Side-chain substitutions in a minibinder against an Aspergillus YjgF-like protein

The site on this Aspergillus YjgF-like protein consists mostly of loops, in which small nonpolar side chains and glycines alternate with polar and charged residues. A binder has to cover a surface with few large hydrophobic groups while compensating any polar atoms that it removes from water.

Target sequence: MPRATRTPVRAQNAPTPAPFLSQAIVVGDLIFCSGQLGVNPTTNQMVEGSIKERTKQIMLNLSAVLEAGGSSLRDAVKMNIYLANMDDFGAVNEVYDSFFEGARPARTCVAVKTLPKGSDVEIECIGAVTGVPKGASRL

Starting binder sequence: SEFEGFTPAEKEEWKAIYRIYLPMFQRQLARVIARIRARGGATPQDAEDHARAVENIAEVREILAE

This is the structural model for those sequences.
Amino acid sequence: MPRATRTPVRAQNAPTPAPFLSQAIVVGDLIFCSGQLGVNPTTNQMVEGSIKERTKQIMLNLSAVLEAGGSSLRDAVKMNIYLANMDDFGAVNEVYDSFFEGARPARTCVAVKTLPKGSDVEIECIGAVTGVPKGASRL
Amino acid sequence: SEFEGFTPAEKEEWKAIYRIYLPMFQRQLARVIARIRARGGATPQDAEDHARAVENIAEVREILAE
């Protein structure tokens, strides 16, 4: 029997990944996404404002990556949230929860000492593959 | 066409990806059918999952035929 195939994912409407990682990997029926920061994929700049604006951009970036791999936020099964300061828990939850209906994915939220680019929030996720990826259409 | 504007190499690269997804969706369909049989009936979620798997298989086959 062949090994399980690992398929890299690249979404055009999410930030360009660093050369040492993939935006996500699909294996079996699951997609494993790299953590996202609140970077606008058009400008390649961290969005300004409160942590709420960065959280919104993170969720949009994860949505783009999930969809490029045949998944969606609706199909997310695990979310990990990393905060520079747990005092931001309420603000992050308000925005985060607005992206879901029905049953929410499993979740971990922890505080960390530092995040890349001096960010105050980073989120990664795992999703279920439920649809045909649209990468070939060059969206 | 799903591949409009693609070079032959780009088209084949994406077809290789879609060939990976086809058996994934076929396995998803088989699991839904087995679940319905074991339960002795389909829930609304089973019916949705079944239709989605059928549609995904058909879509990928159409793409691969290009």

The binder has 66 residues and presents two helices to the target, chiefly to the loop running from target V129 to R138. All structures and outcomes here come from computation, and none is measured in an assay. Each trial modifies the current lead, initially the starting design, and is compared with it.

Trial 1 combines M24->L and Q28->R in the first helix, and predicted recognition of the target is much poorer than in the current lead. Binder M24 lies against target D29 and V129, whereas leucine reaches only V129. Arginine retains the hydrogen bond from binder Q28 to the target V129 backbone and adds a salt bridge to D29. Contacts also shift around binder W14, farther along the helix. The new charge pair is evidently not enough to make the combination favorable, although the loss cannot be assigned to either substitution. Neither is kept.

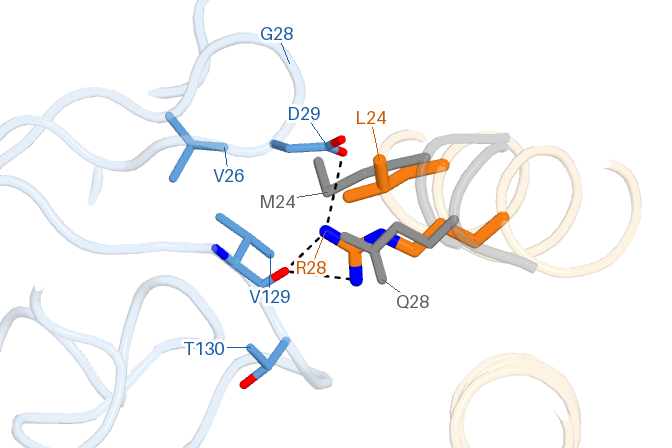
M24->L and Q28->R near target D29 and V129, with old side chains in gray, new ones in orange and target residues in blue. In every panel, a dashed line is a polar contact in that particular model; the description keeps to bonds found in a majority of the models.

Trial 2 introduces R31->Y in the first helix and I63->W in the second, and predicted affinity is lower. Binder R31 forms a salt bridge with target D29, which the neutral tyrosine cannot reproduce. Binder I63 only grazes target V132, while the larger tryptophan reaches A136 and S137. Meanwhile, binder F6 and E10 lose their interactions with target R138. The lost charge pairs plausibly outweigh the added nonpolar contact, and both substitutions are discarded.

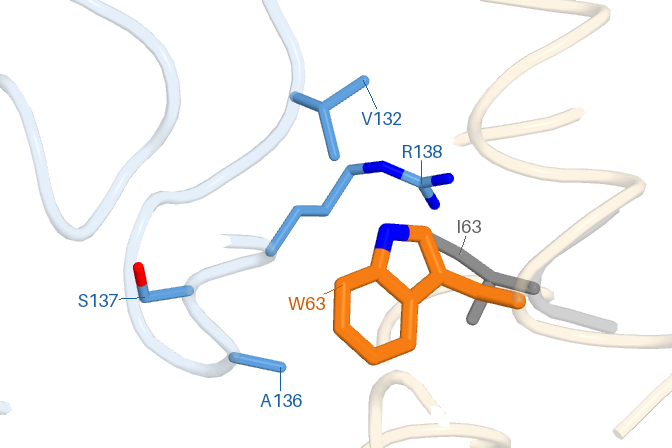
I63->W with target V132, A136, S137 and R138.

In trial 3, provided F25->N is present, the binder's hold on the target is predicted to loosen greatly. The ring of binder F25, in the first helix, covers target G131 and V132. Glycine has no side chain, so a flat ring can approach its backbone closely. Asparagine makes a hydrogen bond to the G131 backbone but gives up this packing, which appears to be a poor exchange. F25 stays.

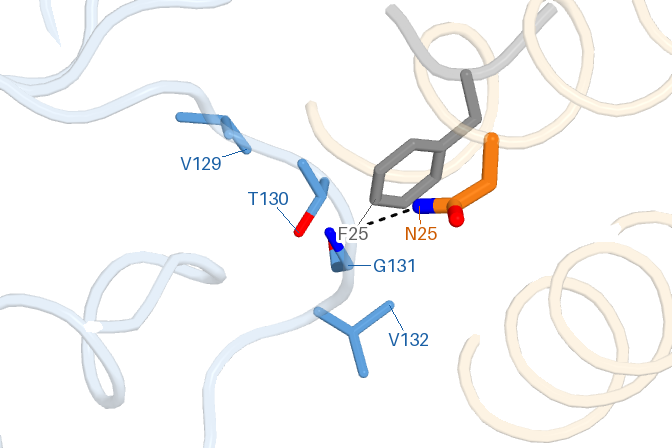
F25->N beside target V129 to V132.

With R52->E and E59->Q in trial 4, the modelled hold loosens. Binder R52, in the second helix, rests against target T130 and hydrogen-bonds to its backbone. Glutamate is shorter, cannot donate a hydrogen bond when ionized, and is left at the margin of T130. At binder position 59, glutamine contacts target V132 just as glutamate does. The contacts therefore point toward position 52, though the trial does not separate the substitutions. The current lead is retained.

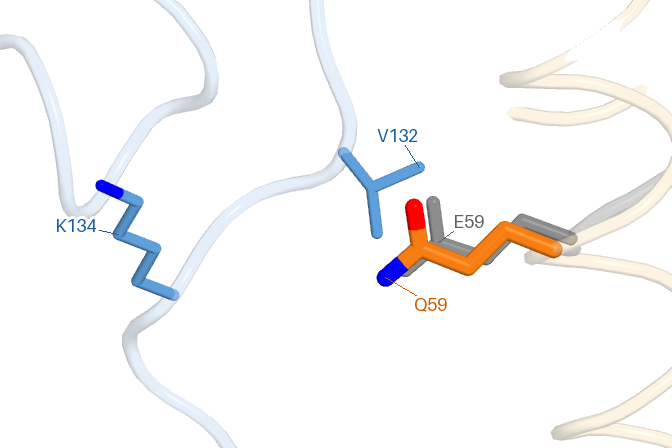
E59->Q next to target V132 and K134.

Trial 5 pairs W14->E with A53->L, and judged against the current lead, the predicted hold is firmer. Binder W14, in the first helix, lies against target G135 and A136, while glutamate only brushes R138. Position 53, in the second helix, has no persistent target contact as alanine or leucine. Binder E2 and F6 also lose target A136, and binder I17 loses target T7, so the contacts do not explain the gain. Added negative charge near R138 or better packing within the binder might contribute, but neither is tested alone. Both substitutions are carried forward in the new lead.

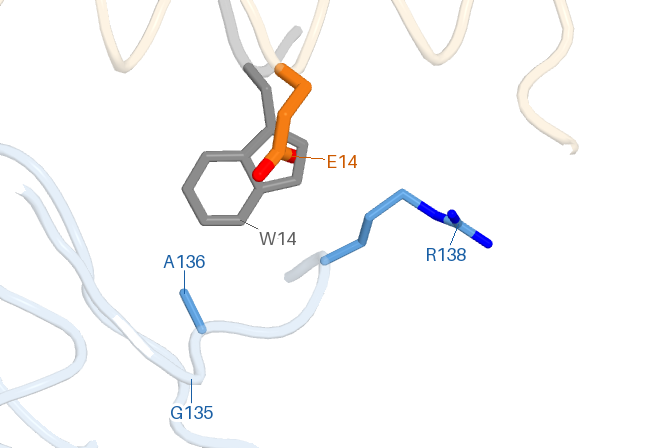
W14->E with target G135, A136 and R138.

In the F6->L variant of trial 6, predicted recognition is about equal to that of the current lead. Binder position 6 sits in the N-terminal loop and now makes only marginal contact with target R138, whichever residue is present. An aromatic ring seems to offer little over an aliphatic side chain here. F6 is retained.

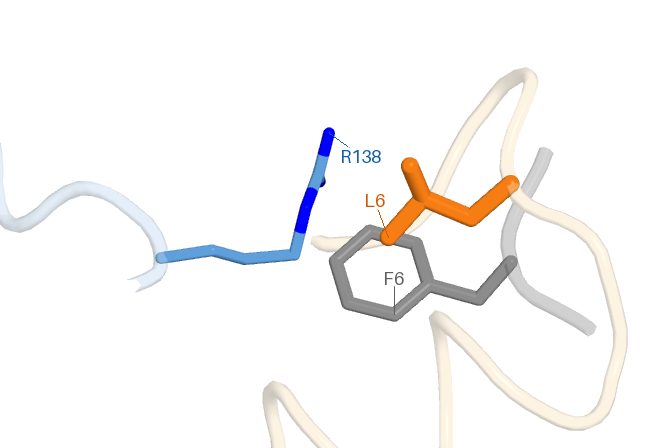
F6->L near target R138.

Trial 7 tests N56->Y, and computed affinity is far lower. Binder N56, in the second helix, hydrogen-bonds to the target T130 backbone and lies against V132. The tyrosine variant yields no reliable model of the complex, so its contacts cannot be described. A likely interpretation is that a compact amide suits this close approach to the loop and a bulky ring does not. The substitution is dropped.

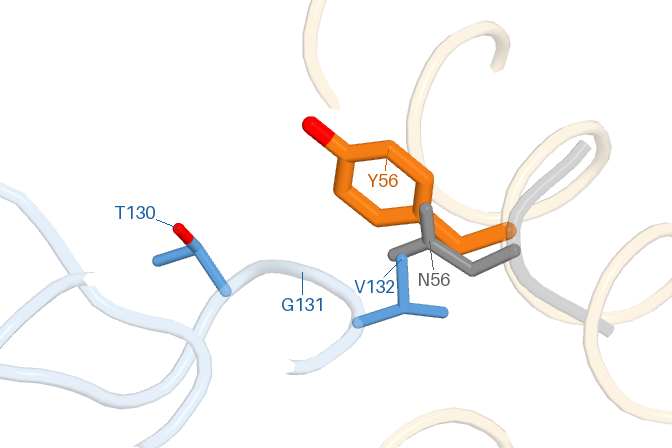
N56->Y with target T130, G131 and V132.

In trial 8, once P23->G is present, the hold on the target is expected to tighten. Neither residue has a lasting target contact, and the only contact change is that binder Y18 leaves target V132, which does not account for the result. Position 23 lies within the first helix, between the interface residues Y21 and F25. Proline lacks a backbone NH and tends to bend helices, so its removal may let these neighbors settle more favorably. Glycine is itself a weak helix former, however, and this explanation remains an inference. G23 joins E14 and L53 in the current lead.

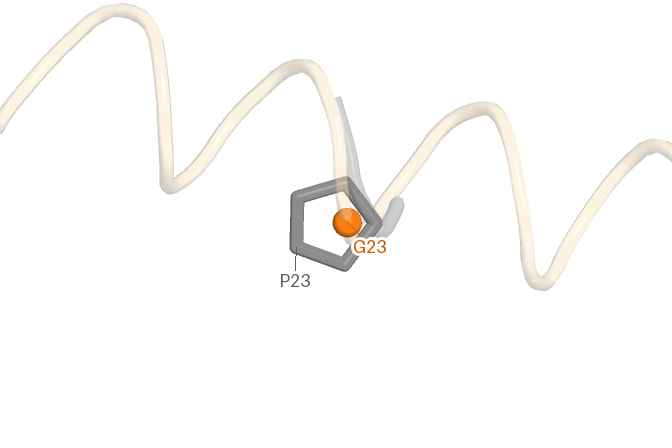
P23->G, with no target residue close enough to be drawn.

With M24->I and E59->R in trial 9, the predicted hold is essentially unchanged. Isoleucine maintains the contact of binder M24 with target V129. In the current lead, binder E59 touches target V132 and forms a salt bridge with K134; arginine keeps only the V132 contact. Binder Q28 also loses a hydrogen bond to target D29. Unless opposing effects cancel, position 24 accepts another nonpolar side chain and the K134 salt bridge contributes little. The pair is not adopted.

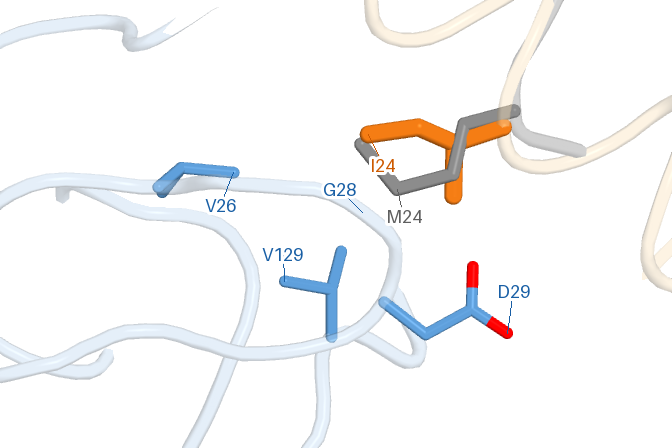
M24->I near target V26, G28, D29 and V129.

Trial 10 combines Q28->N and R31->M, and relative to the current lead, the computed hold is looser. Binder Q28 hydrogen-bonds to both target D29 and the V129 backbone. Asparagine has the same amide but is one methylene shorter, and it scarcely reaches D29. Methionine lacks the charge of R31 and makes no stable target contact. Both substitutions withdraw partners from D29, so either or both may be responsible. Q28 and R31 remain.

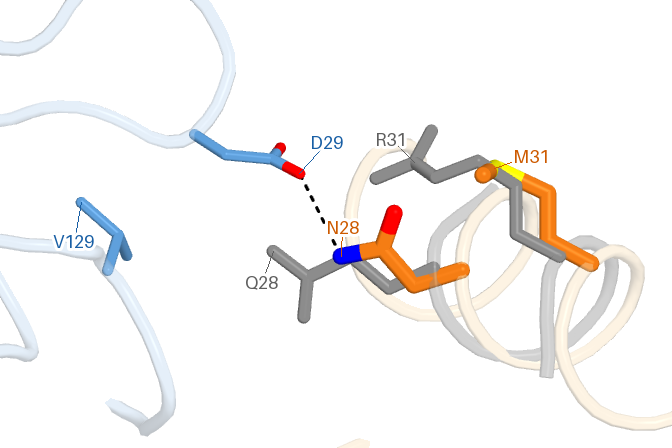
Q28->N and R31->M with target D29 and V129.

In the E66->Q variant of trial 11, predicted recognition matches that of the current lead. This is the binder's last residue, and it does not engage the target in either form. Removing a side-chain charge this far from the interface appears to matter little, and E66 is kept.

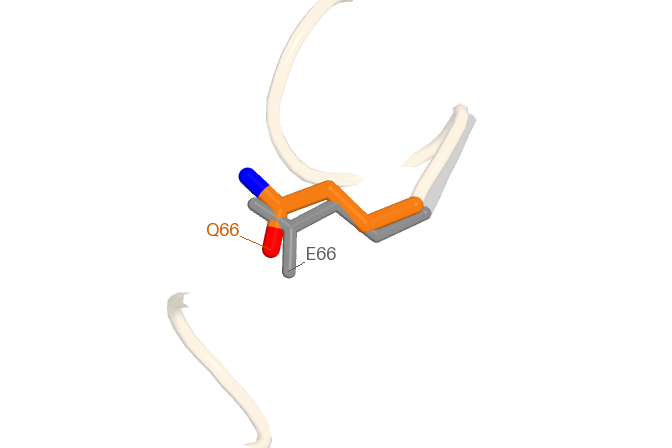
E66->Q, with no target residue near enough to be shown.

Trial 12 makes the substitution A9->E, and predicted affinity is similar. Binder position 9 lies early in the first helix and has no consistent target contact before or after. The added carboxylate finds no partner on the target, which fits the neutral result. The current lead keeps A9.

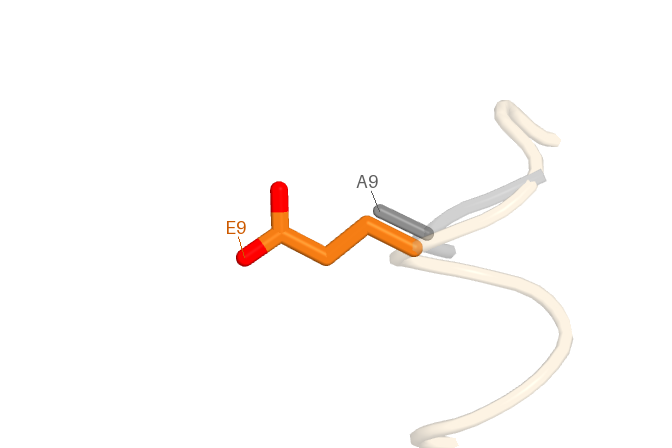
A9->E, with no target residue within drawing range.

In trial 13, with Y21->H in place, the hold is predicted to loosen sharply. Binder Y21, in the first helix, hydrogen-bonds to the backbone of target G69 and fits against G69, V129 and P133. Histidine preserves the hydrogen bond and the P133 contact, but its smaller, more polar ring loses the packing against G69 and V129. Binder Y18 regains target V132 without rescuing the variant. The hydrogen bond thus seems insufficient without the larger ring, and Y21 stays.

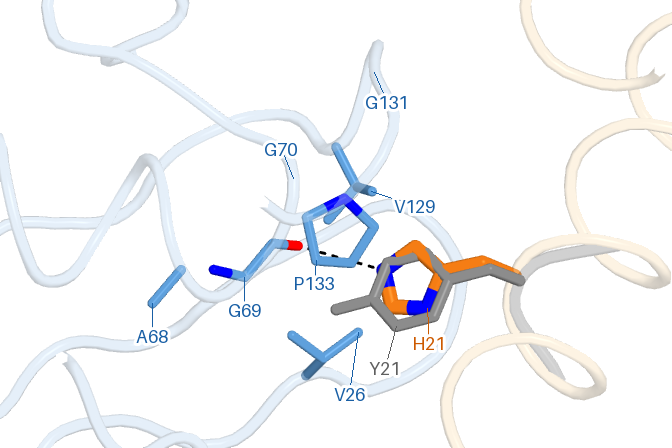
Y21->H among target residues including G69, V129 and P133.

With F25->T in trial 14, the modelled hold loosens considerably. The short, branched threonine makes no sustained target contact, leaving target G131 and V132 without the cover of the phenyl ring. As with asparagine, a small polar residue appears unable to replace that nonpolar surface. The substitution is rejected.

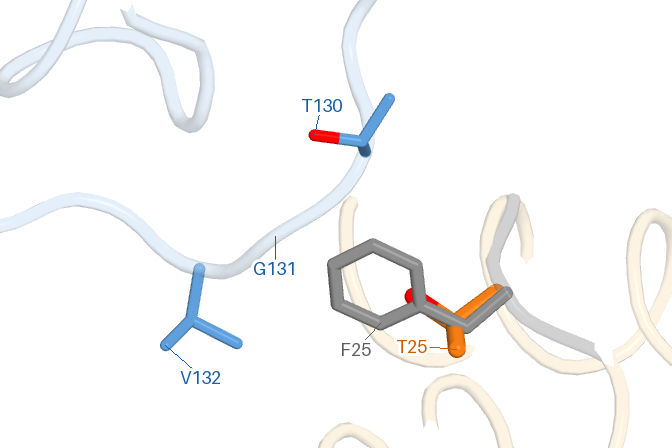
F25->T beside target T130, G131 and V132.

Trial 15 tests R31->V, and measured against the current lead only in the model, the predicted hold is looser. Valine has neither the reach nor the charge to pair with target D29. This trial isolates position 31, which changed alongside other residues in trials 2 and 10. All three variants lose the salt bridge and fare worse, supporting a real contribution from that interaction in the model. R31 is retained.

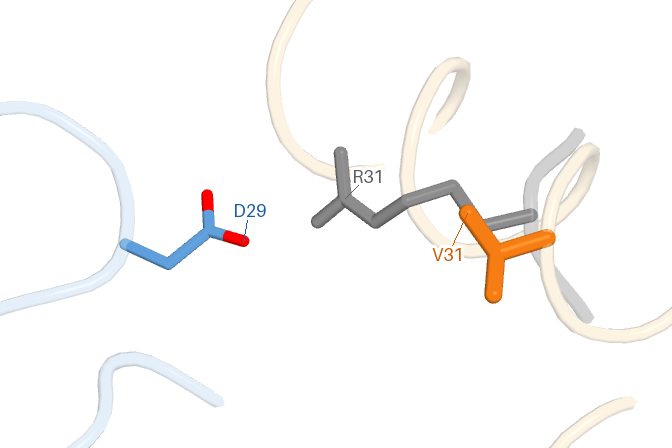
R31->V and target D29.

In the R52->Y variant of trial 16, predicted recognition is much poorer than in the current lead. Tyrosine lies against target T130 but does not reproduce the hydrogen bond from arginine to its backbone. Glutamate also lacks this bond in trial 4. The position therefore seems to need a long, flexible donor, and contact with T130 alone does not compensate. R52 stays.

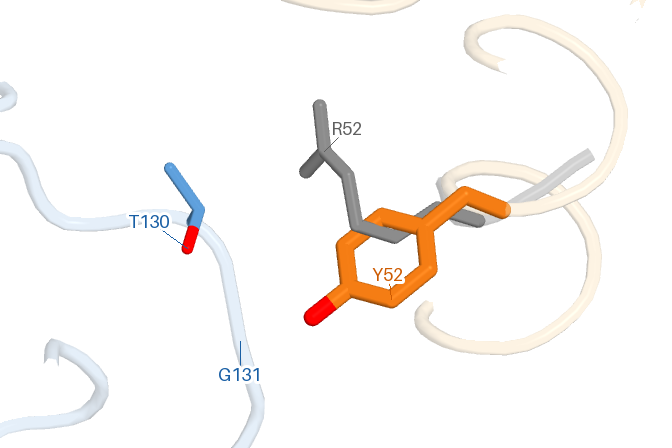
R52->Y with target T130 and G131.

Trial 17 introduces Y21->F, and computed affinity is far lower. Phenylalanine keeps the contacts with target G69, V129 and P133 and adds V26, but without the hydroxyl it cannot hydrogen-bond to the G69 backbone. This complements trial 13, in which histidine keeps the bond and loses packing. Together, the variants suggest that the site requires both features of tyrosine, which remains in the current lead.

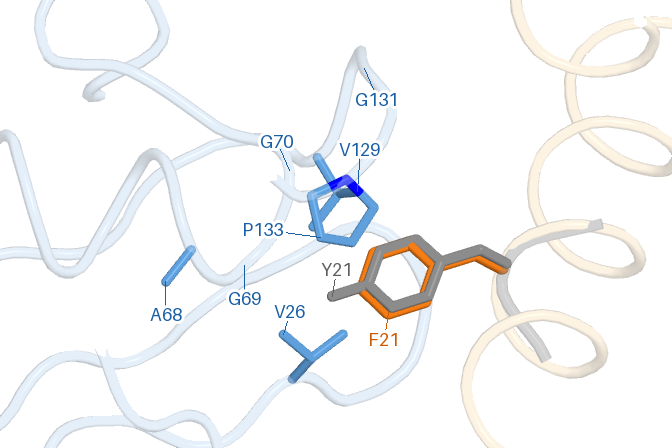
Y21->F with target residues including V26, G69, V129 and P133.

Trial 18 applies F25->N to a lead that now carries E14, G23 and L53, and the hold is again predicted to loosen greatly. Asparagine once more trades packing against target G131 and V132 for a hydrogen bond to the G131 backbone. In addition, binder I20 loses target T5, binder Q28 loses its hydrogen bond to target D29, and binder E59 leaves target V132. The preference for the ring persists in both backgrounds, and F25 is kept.

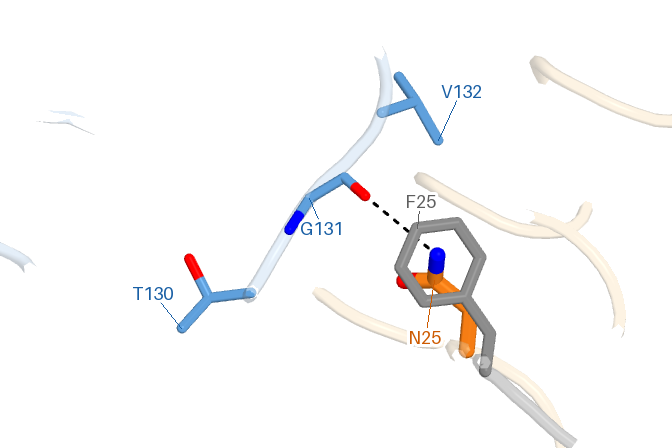
F25->N next to target T130, G131 and V132.

The best design overall is the lead from trial 8, carrying W14->E, P23->G and A53->L. Its predicted binding is far better than that of the starting design, and its interface is modelled with confidence, although none of the three new residues makes a firm target contact.

Final binder sequence: SEFEGFTPAEKEEEKAIYRIYLGMFQRQLARVIARIRARGGATPQDAEDHARLVENIAEVREILAE

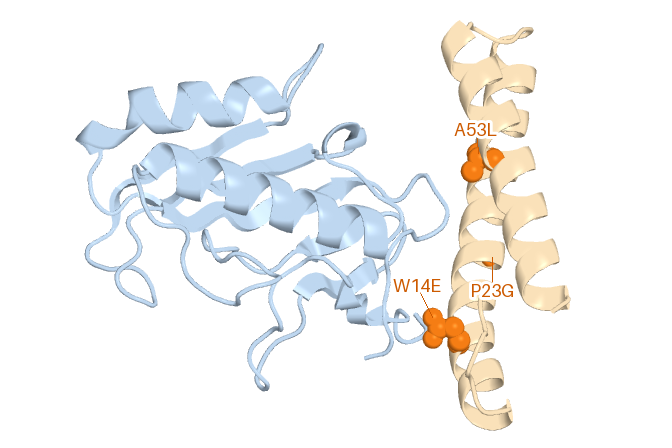
The final complex, with the target in pale blue, the binder in pale orange and the side chains that differ from the start as orange spheres.

For this target, the predictions favor a binder that combines aromatic packing with hydrogen bonds to exposed backbone. Binder position 21 calls for tyrosine, with its ring against target G69, V129 and P133 and its hydroxyl at the G69 backbone. Position 25 calls for a large nonpolar ring over target G131 and V132. The target T130 backbone is best served by a long donor at binder position 52 and a compact amide at 56. Target D29 favors arginine at binder position 31 and probably glutamine at 28, although the latter is never varied alone.

The predictions disfavor small polar residues at binder position 25, loss of either ring size or the hydroxyl at 21, tyrosine at 52 or 56, and removal of the positive charge at 31. Positions 6, 9 and 66 tolerate the changes tried, as 24 and 59 appear to when changed to isoleucine and arginine together. Away from the main contacts, the models favor glycine over proline at position 23, and E14 with L53 as a pair.